# Mutating an antibody against a Clostridioides difficile SH3 domain protein

The target is an SH3 domain-containing protein from Clostridioides difficile. Its site spans several strands and loops, including the end of the chain shown.

Target sequence: MEKKNYIGNIRTNGLSLELRNDRTLESKIITTIPDGFKVEVCYNVGKWARVNIDKNEKRYSGYVYNQYIEEYLGL

Starting antibody Fv: VH: QVQLQESGPGLVKPSETLSLTCAVSGYSVSGGYNWGWIRQPPGKGLEWIGSINSSGRTKYNPSLKSRVTISVDTSKNQFSLKLSSVTAADTAVYYCAGRSYVSLNSNNWGQGTLVTVSS VL: QSVLTQPPSVSAAPGQKVTISCSGSSSKIEVGYMSWYQQLPGTAPKLLIYDNSKRASGIPDRFSGSKSGTSATLGITGLQTGDEADYYCGTYDIDKGNVFGGGTKLEIK

Co-folded model of the target and the binder:
């Protein structure tokens, strides 16, 4: 397991991204993540990222494809 | 204590390149911060110019993107701004700044340096 | 395009409370995370609030932030003459980068 804690934003060109409970497209969808949403990236394994999000005042954790995560470059 | 200090010419001629350097002390420029530049024309609001992270990835304000280069010099613990083809509209106080991208609770700014674009 | 709108100025007396609003015109404001900055006369901006309501390191609790829908609010209680400054809201947009409001001048009378 590769430890890389950083902040990113979802980039899907306006589409919602499915947050899954495991590293497979057959796993359950926990919730969806809006385009542009901030995520905390805990680690990456292959094409998957383990992320935390805060949405509607609730915190979720799960997996997304890391190709949809752009590094946060805010000041 | 992360401290930032701008340096560079205060007067630049139109059509030339504005070049500024930010010296970072108390922290490594290769650490867990985003570094970048924000400007403020006299009497006006803040405008983000661009940022660079520890892996060298950059992001620039779309309105300035074709004219901006931000880079890091790890050996000098500095980062820099080059803004090409300047006009009077680029006259502003230029701030360098850093933001921790791990926690987001830390944000450091230089004191600012006025750059005037004039013949 | 998201545009952050702030009142040009607000005023209050020492010891009172003031709020400064920041509103956008798009759903990107609803999903974004708002920051607030203080700029004292002749100085660089200083981060007060990040992630809508979290105080930056060293910021006293008389500064507070909140966000509801497309509107964010900075609250300042126990106003002091040293609070006279320009206040900016800002957010990070994945397309535009850091976007700032136009600023609000707080006058202490």
């Amino acid at each position: 397991m590769e430890k890389k804690n950083y902040i990113g934003n979802i980039r899907t060109n306006g589409l919602s991204l499915e947050l899954r409970n495991d590293r497979t497209l057959e796993s359950k969808i926990i919730t969806t993540i809006p385009d542009g949403f901030k995520v905390e990236v805990c680690y990456n394994v292959g094409k998957w990222a383990r992320v935390n999000i805060d949405k509607n005042e609730k915190r979720y954790s799960g997996y997304v494809y890391n190709q949809y995560i752009e590094e946060y470059l805010g000041l | 204590q992360v401290q930032l200090q701008e340096s560079g010419p205060g007067l630049v001629k139109p059509s030339e390149t504005l070049s500024l350097t930010c010296a970072v002390s108390g922290y490594s420029v290769s650490g867990g911060y985003n570094w970048g530049w924000i400007r403020q024309p006299p009497g006006k609001g803040l405008e983000w110019i661009g940022s660079i992270n520890s892996s060298g990835r950059t992001k620039y304000n779309p309105s300035l993107k074709s004219r901006v280069t931000i880079s890091v010099d790890t050996s000098k613990n500095q980062f820099s701004l080059k803004l090409s083809s300047v006009t009077a509209a680029d006259t502003a106080v230029y701030y360098c700044a850093g933001r921790s991208y791990v926690s987001l609770n830390s944000n450091n700014w230089g004191q600012g340096t006025l750059v005037t674009v004039s013949s | 395009q998201s545009v952050l709108t702030q009142p040009p100025s607000v005023s209050a007396a020492p010891g009172q409370k003031v709020t400064i609003s920041c509103s956008g015109s798009s759903s990107k404001i609803e999903v974004g995370y708002m920051s607030w900055y203080q700029q004292l006369p002749g100085t660089a901006p200083k981060l007060l609030i990040y992630d809508n309501s979290k105080r930056a390191s060293g910021i006293p609790d008389r500064f507070s932030g909140s966000k509801s829908g497309t509107s964010a609010t900075l609250g300042i209680t126990g106003l002091q003459t040293g609070d006279e400054a320009d206040y900016y809201c800002g957010t990070y947009d994945i397309d535009k980068g850091n976007v700032f409001g136009g600023g609000t001048k707080l006058e202490i009378k």

Structures and outcomes alike are computed predictions, not measurements. H: and L: mark the binder's heavy and light chains, each numbered sequentially, and unprefixed residues belong to the target. Each candidate is made from, and compared with, the best design so far, called the reference.

## Arginine in place of L:Tyr92, threonine in place of L:Ile94

Does this candidate bind more tightly than the starting design?

Result: No, predicted binding is far weaker. L:Tyr92 lies against Asn9 and Tyr72 through Gly74 and hydrogen-bonds to the Leu73 backbone, whereas arginine keeps only Tyr72. Threonine loses isoleucine's Asn9 contact and backbone bond to Arg11. Both polar replacements may fit less snugly.

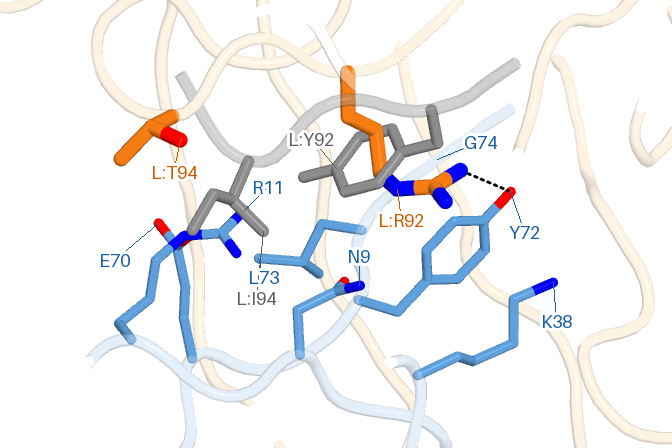
Arginine in place of L:Tyr92 and threonine in place of L:Ile94 near Arg11 and Tyr72, with old side chains gray, new ones orange and target residues blue. Only one of the repeated predictions is pictured each time, with dashes for its possible hydrogen bonds; a bond that most other predictions lack is treated as absent in the text.

## Aspartate in place of both H:Asn34 and H:Tyr101

Should I worry about these mutations?

Result: Yes, binding is predicted to worsen greatly. H:Asn34 hydrogen-bonds to the Tyr72 and Gly74 backbone, and H:Tyr101 rests on Tyr6. The candidate cannot be placed reliably on the target, so contacts cannot explain the loss.

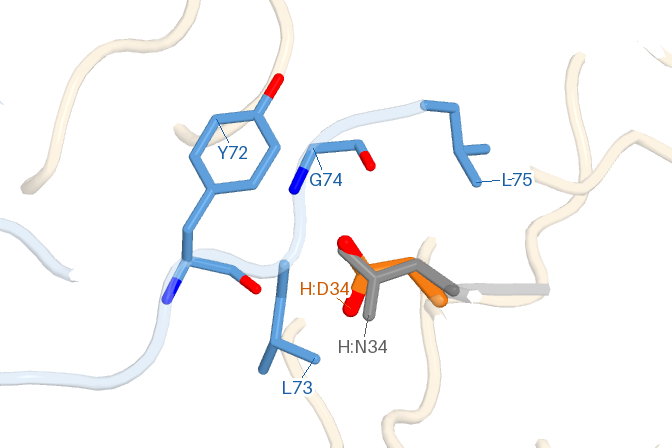
Aspartate in place of H:Asn34, overlaid on the earlier pose beside Tyr72 through Leu75.

## Tyrosine in place of L:Asp95

Would the binder hold on more firmly with this mutation?

Result: No, the predicted hold is about the same. A salt bridge to Arg11 gives way to packing against Arg11 and Asp35, plus hydrogen bonds to Asp35 and the Asn13 backbone, apparently an even trade.

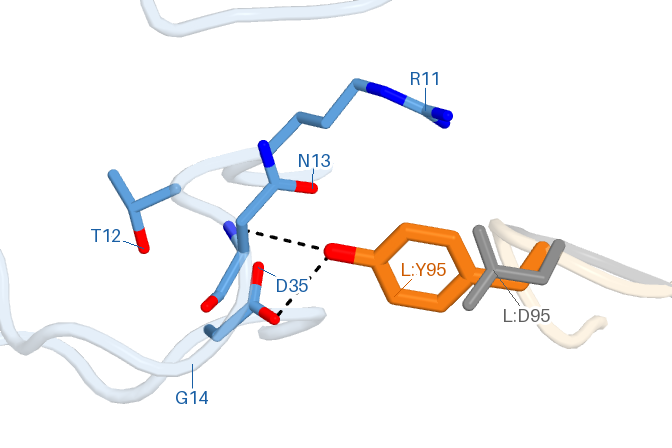
Tyrosine in place of L:Asp95, near Arg11, Asn13 and Asp35.

## Lysine in place of H:Tyr101

What does this mutation do to binding?

Result: It enhances predicted binding, and this candidate becomes the reference. Tyrosine's contact with Tyr6 is replaced by a salt bridge to Glu71 and a backbone-to-backbone hydrogen bond with Ile7. Pairing a flexible, positive side chain with that acid plausibly helps.

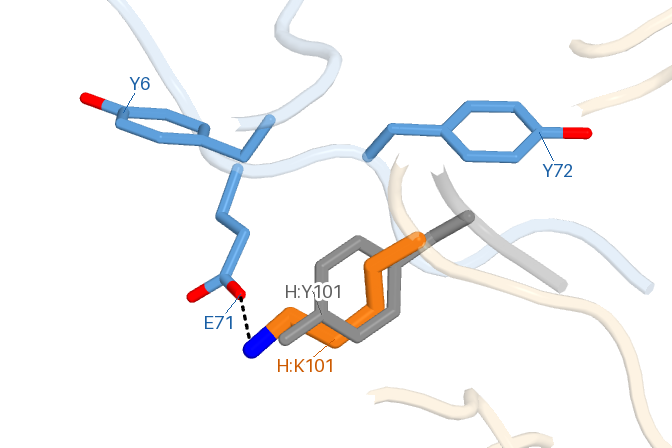
Lysine in place of H:Tyr101, near Tyr6 and Glu71.

## Tyrosine in place of H:Val102, glutamine in place of H:Asn107

Does this candidate bind more tightly than the reference?

Result: Yes, tighter binding is predicted, and both mutations carry forward. The old CDR-H3 residues only graze the target. Tyrosine now rests against Lys4 and Tyr6, while glutamine touches Leu75 and hydrogen-bonds to its backbone. Longer reach may help at either position.

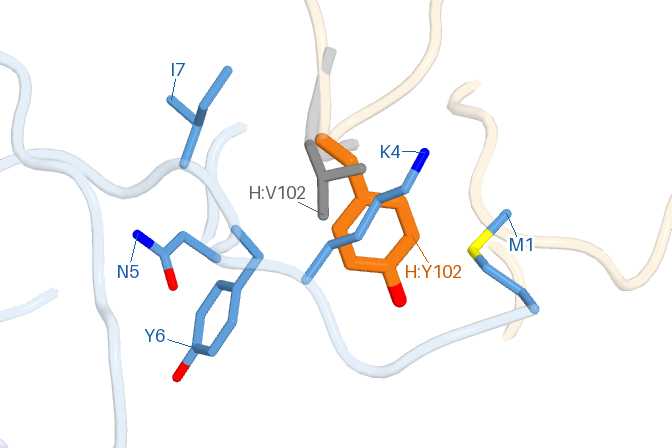
Tyrosine in place of H:Val102, near Lys4 and Tyr6.

## Methionine in place of H:Ser51, valine in place of L:Tyr33, aspartate in place of L:Asn98

Should I be concerned for binding here?

Result: No, it is expected to improve, and all three join the reference. Methionine trades serine's hydrogen bond to Leu73 for packing along Leu73, Gly74 and Leu75, which may suit this nonpolar stretch. Valine keeps the Lys38 contact but loses a bond to the Asp54 backbone. Aspartate keeps a bond to the Leu75 backbone and adds packing on Gly74 and Leu75. H:Arg99 also gains bonds to the Tyr72 and Gly74 backbone. No mutation can be credited alone.

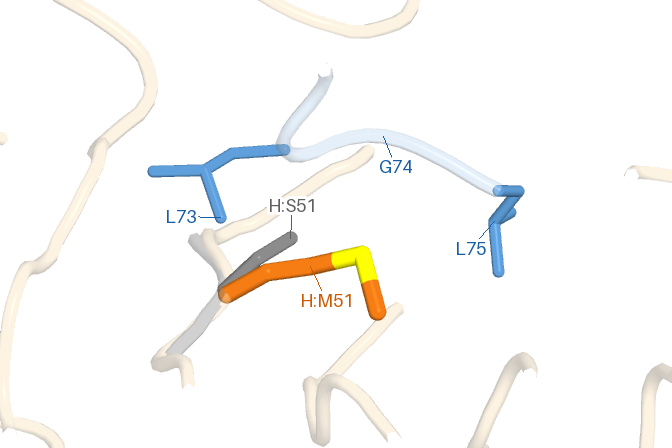
Methionine in place of H:Ser51, beside Leu73, Gly74 and Leu75.

## Phenylalanine in place of H:Tyr102

Would this mutation give a firmer hold?

Result: No, the modelled hold is about as firm as before. Both rings lie against Lys4 and Tyr6, suggesting that the hydroxyl adds little. The reference keeps tyrosine.

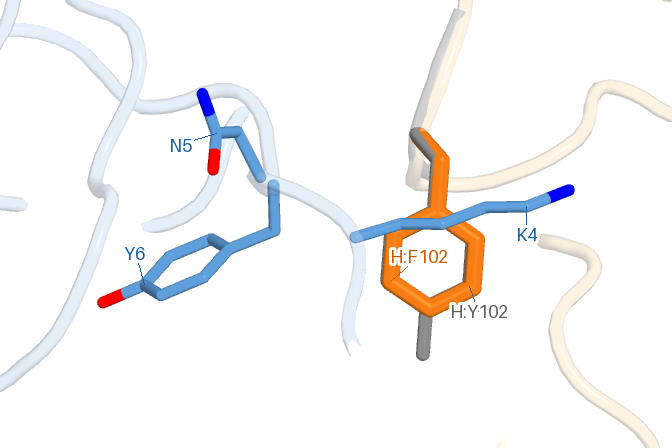
Phenylalanine in place of H:Tyr102, near Lys4 and Tyr6.

## Tyrosine in place of H:Arg57, lysine in place of L:Tyr92, asparagine in place of L:Asp95

How do these mutations affect binding?

Result: They severely impair predicted binding. Salt bridges from H:Arg57 and H:Lys59 to Glu70 disappear, as does the one from L:Asp95 to Arg11. The new lysine bonds to the Leu75 backbone but lacks the ring's contacts with Asn9 and Leu73. Both candidates without L:Tyr92 fare very poorly, hinting that it matters, though neither isolates it.

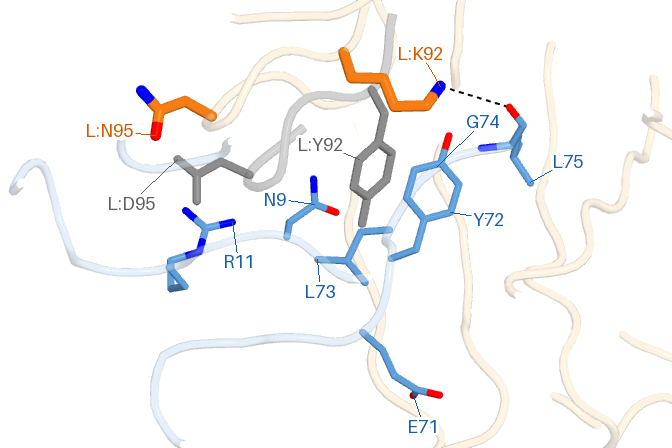
Lysine in place of L:Tyr92 and asparagine in place of L:Asp95, near Asn9, Arg11 and Leu73.

## Leucine in place of H:Tyr102, alanine in place of H:Ser103, leucine in place of L:Val31

Is this candidate a tighter binder than the reference?

Result: No, it is predicted to bind less tightly. H:Leu102 touches Asn5 and bonds to Lys4 through its backbone, but loses the ring's packing. Alanine drops a faint Ile7 contact, L:Leu31 loses Gly36, and the bond between H:Lys101 and Ile7 disappears. CDR-H3 may sit less well.

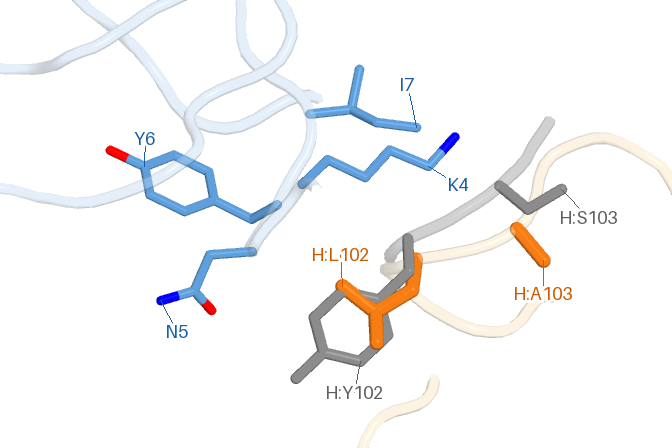
Leucine in place of H:Tyr102 and alanine in place of H:Ser103, beside Lys4 through Ile7.

## Tyrosine in place of H:Lys101, glutamate in place of H:Tyr102

Is there reason to worry about this pair?

Result: Yes, binding is predicted to worsen. The restored tyrosine keeps the Ile7 backbone bond and touches Lys3, while glutamate contacts Asn5 instead of Lys4 and Tyr6. Lost packing or a more negative loop could be responsible.

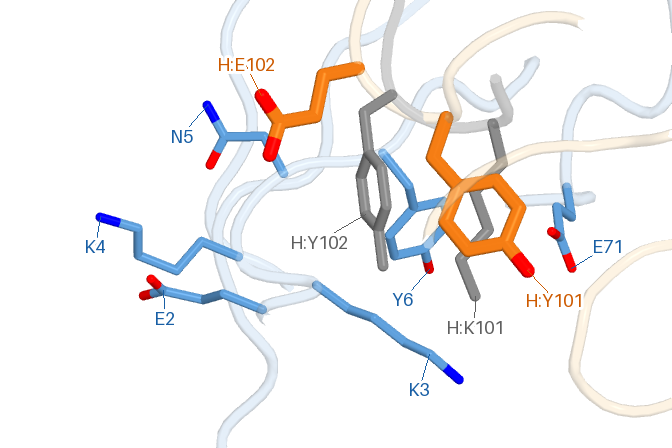
Tyrosine in place of H:Lys101 and glutamate in place of H:Tyr102, near Lys3 through Tyr6.

## Asparagine in place of H:Arg99, glycine in place of H:Ser103

Would the binder grip more firmly with these mutations?

Result: No, the computed grip is weaker. Asparagine retains the Gly74 bond and Leu75 contact but loses Tyr72, perhaps because it is shorter. Glycine gives up serine's light touch on Ile7 and may loosen the loop.

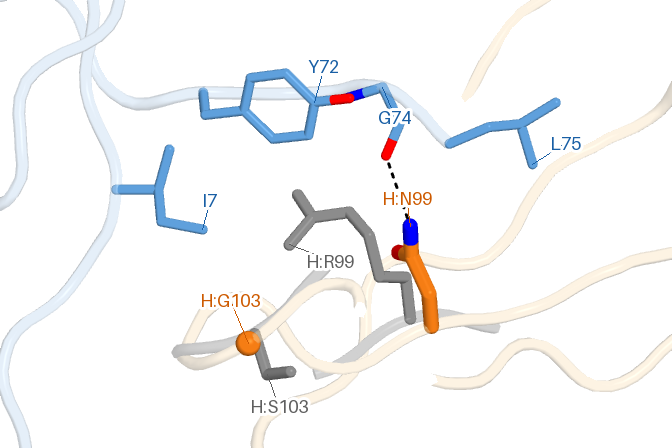
Asparagine in place of H:Arg99 and glycine in place of H:Ser103, near Ile7, Tyr72 and Gly74.

## Lysine in place of H:Arg99, proline in place of H:Leu104, glutamate in place of L:Asp95

What do these mutations do to binding?

Result: They impair predicted binding. Lysine keeps arginine's charge but only its Leu75 contact, and proline loses leucine's packing against Ile7, Lys38 and Tyr72. Glutamate preserves the Arg11 salt bridge, so the heavy-chain mutations seem the likelier causes.

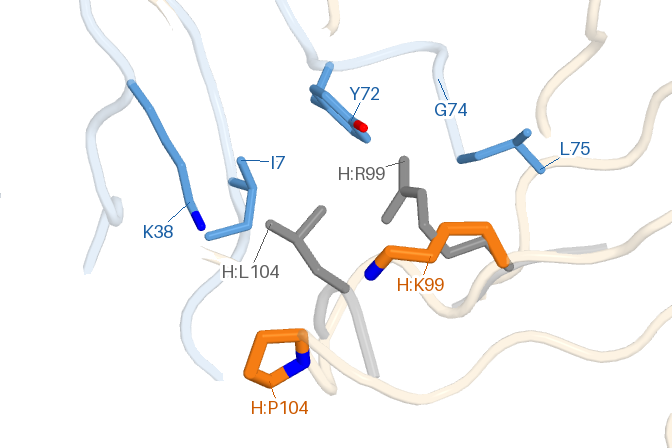
Lysine in place of H:Arg99 and proline in place of H:Leu104, near Lys38, Tyr72 and Leu75.

## Serine in place of H:Met51, valine in place of H:Tyr102, isoleucine in place of H:Gln107

Does this combination bind more tightly than the reference?

Result: No, modelled binding is weaker. Serine regains its Leu73 bond at the expense of methionine's packing, and valine touches Asn5 rather than Lys4 and Tyr6. Isoleucine, like glutamine, meets Leu75. Reduced packing plausibly explains the decline.

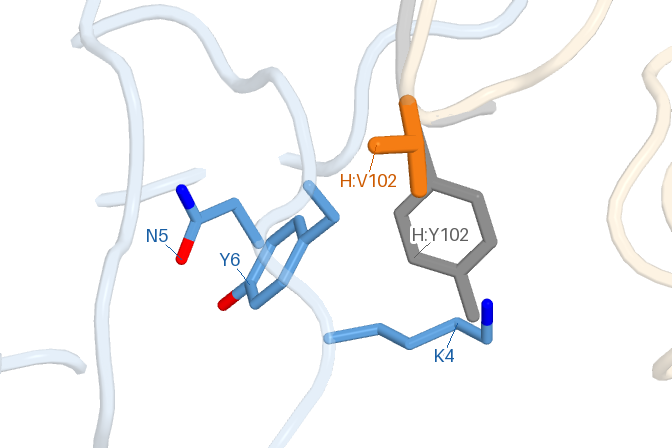
Valine in place of H:Tyr102, beside Lys4, Asn5 and Tyr6.

## Tryptophan in place of H:Thr58, histidine in place of H:Arg99, arginine in place of H:Tyr102

Should I worry about these three together?

Result: No, predicted binding stays about the same. Tryptophan, like threonine, only brushes Leu73. Histidine keeps the Gly74 bond and packing against Tyr72 and Leu75, which may make it an adequate substitute. The new arginine loses the ring's packing on Lys4 and Tyr6. A new salt bridge from H:Arg57 to Glu71 might compensate.

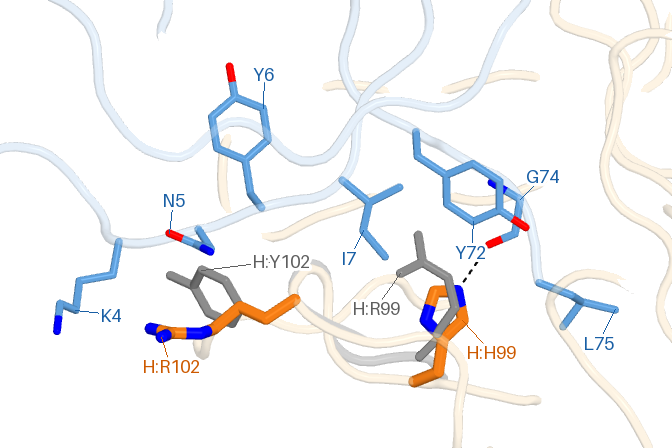
Histidine in place of H:Arg99 and arginine in place of H:Tyr102, near Tyr6, Tyr72 and Gly74.

## Serine in place of H:Arg57

Would the target be held more firmly with this mutation?

Result: No, the expected hold is about the same. Serine loses the Glu70 salt bridge and scarcely reaches Leu73, so arginine's contacts here appear dispensable.

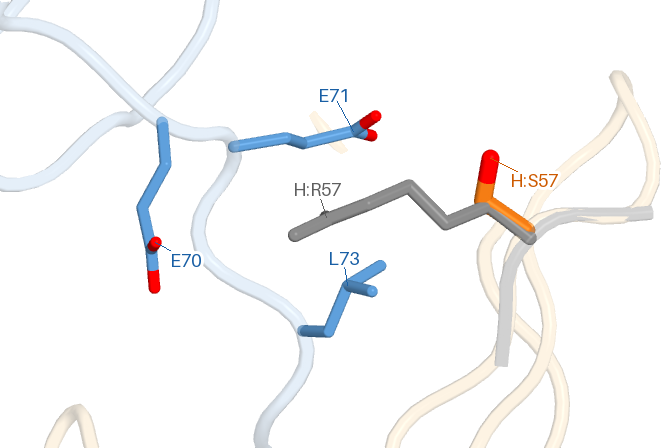
Serine in place of H:Arg57, near Glu70 and Leu73.

## Arginine in place of H:Lys101, tryptophan in place of H:Tyr102

What effect does this pair have?

Result: It leaves predicted binding about unchanged, and the reference stands. Arginine keeps the Ile7 bond, touches Tyr6 and makes a Glu71 salt bridge, which lysine no longer forms in the reference. Tryptophan adds Asn5 to the Lys4 and Tyr6 contacts. These additions bring no evident gain.

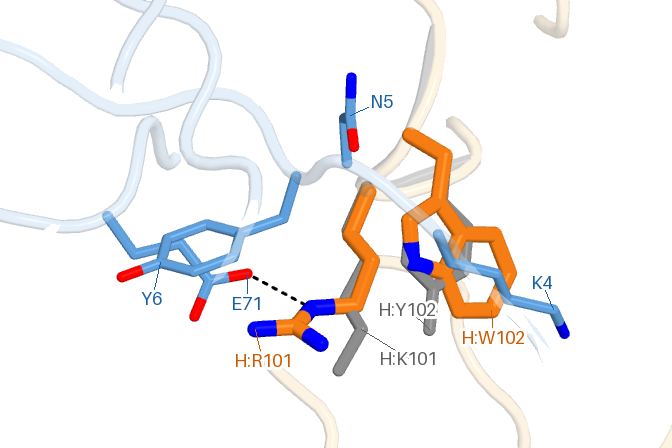
Arginine in place of H:Lys101 and tryptophan in place of H:Tyr102, near Lys4, Tyr6 and Glu71.

## Which design comes out best?

The best design carries H:Met51, H:Lys101, H:Tyr102, H:Gln107, L:Val33 and L:Asp98. Its interface is confidently modelled, and its predicted binding is far better than the starting design's.

Final sequence: VH: QVQLQESGPGLVKPSETLSLTCAVSGYSVSGGYNWGWIRQPPGKGLEWIGMINSSGRTKYNPSLKSRVTISVDTSKNQFSLKLSSVTAADTAVYYCAGRSKYSLNSQNWGQGTLVTVSS VL: QSVLTQPPSVSAAPGQKVTISCSGSSSKIEVGVMSWYQQLPGTAPKLLIYDNSKRASGIPDRFSGSKSGTSATLGITGLQTGDEADYYCGTYDIDKGDVFGGGTKLEIK

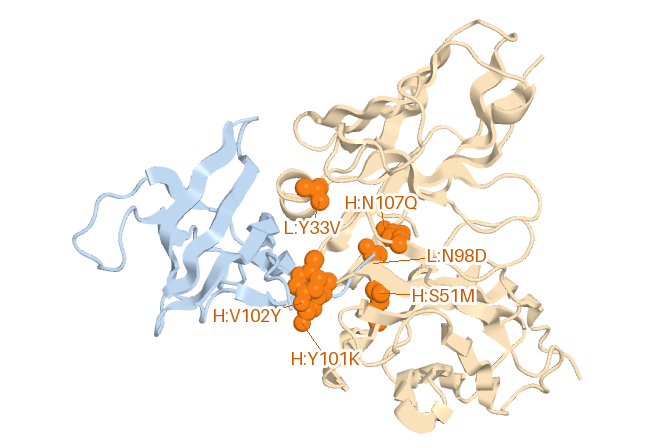
The final complex, with the target pale blue, the binder pale orange and mutated side chains as orange spheres.

## What does this target want from a binder?

The predictions favor enclosing Tyr72 through Leu75 with side-chain packing and hydrogen bonds to the target's backbone. That means an aromatic ring at L:92, a long nonpolar residue at H:51, and arginine or histidine at H:99 to reach Tyr72 and Gly74. Hydrophobic H:Leu104 covers Tyr72, while H:Gln107 and L:Asp98 meet Leu75. These preferences are inferred from combined mutations.

Along Lys4 through Ile7, the predictions favor a positive residue at H:101 and an aromatic one at H:102, although arginine there is tolerated in one combination. H:57 and L:95 can each give up a salt bridge without evident cost.

They disfavor combinations that put a positive charge at L:92, acids at H:34 and H:101, aliphatic or acidic residues at H:102, asparagine or lysine at H:99, or proline at H:104.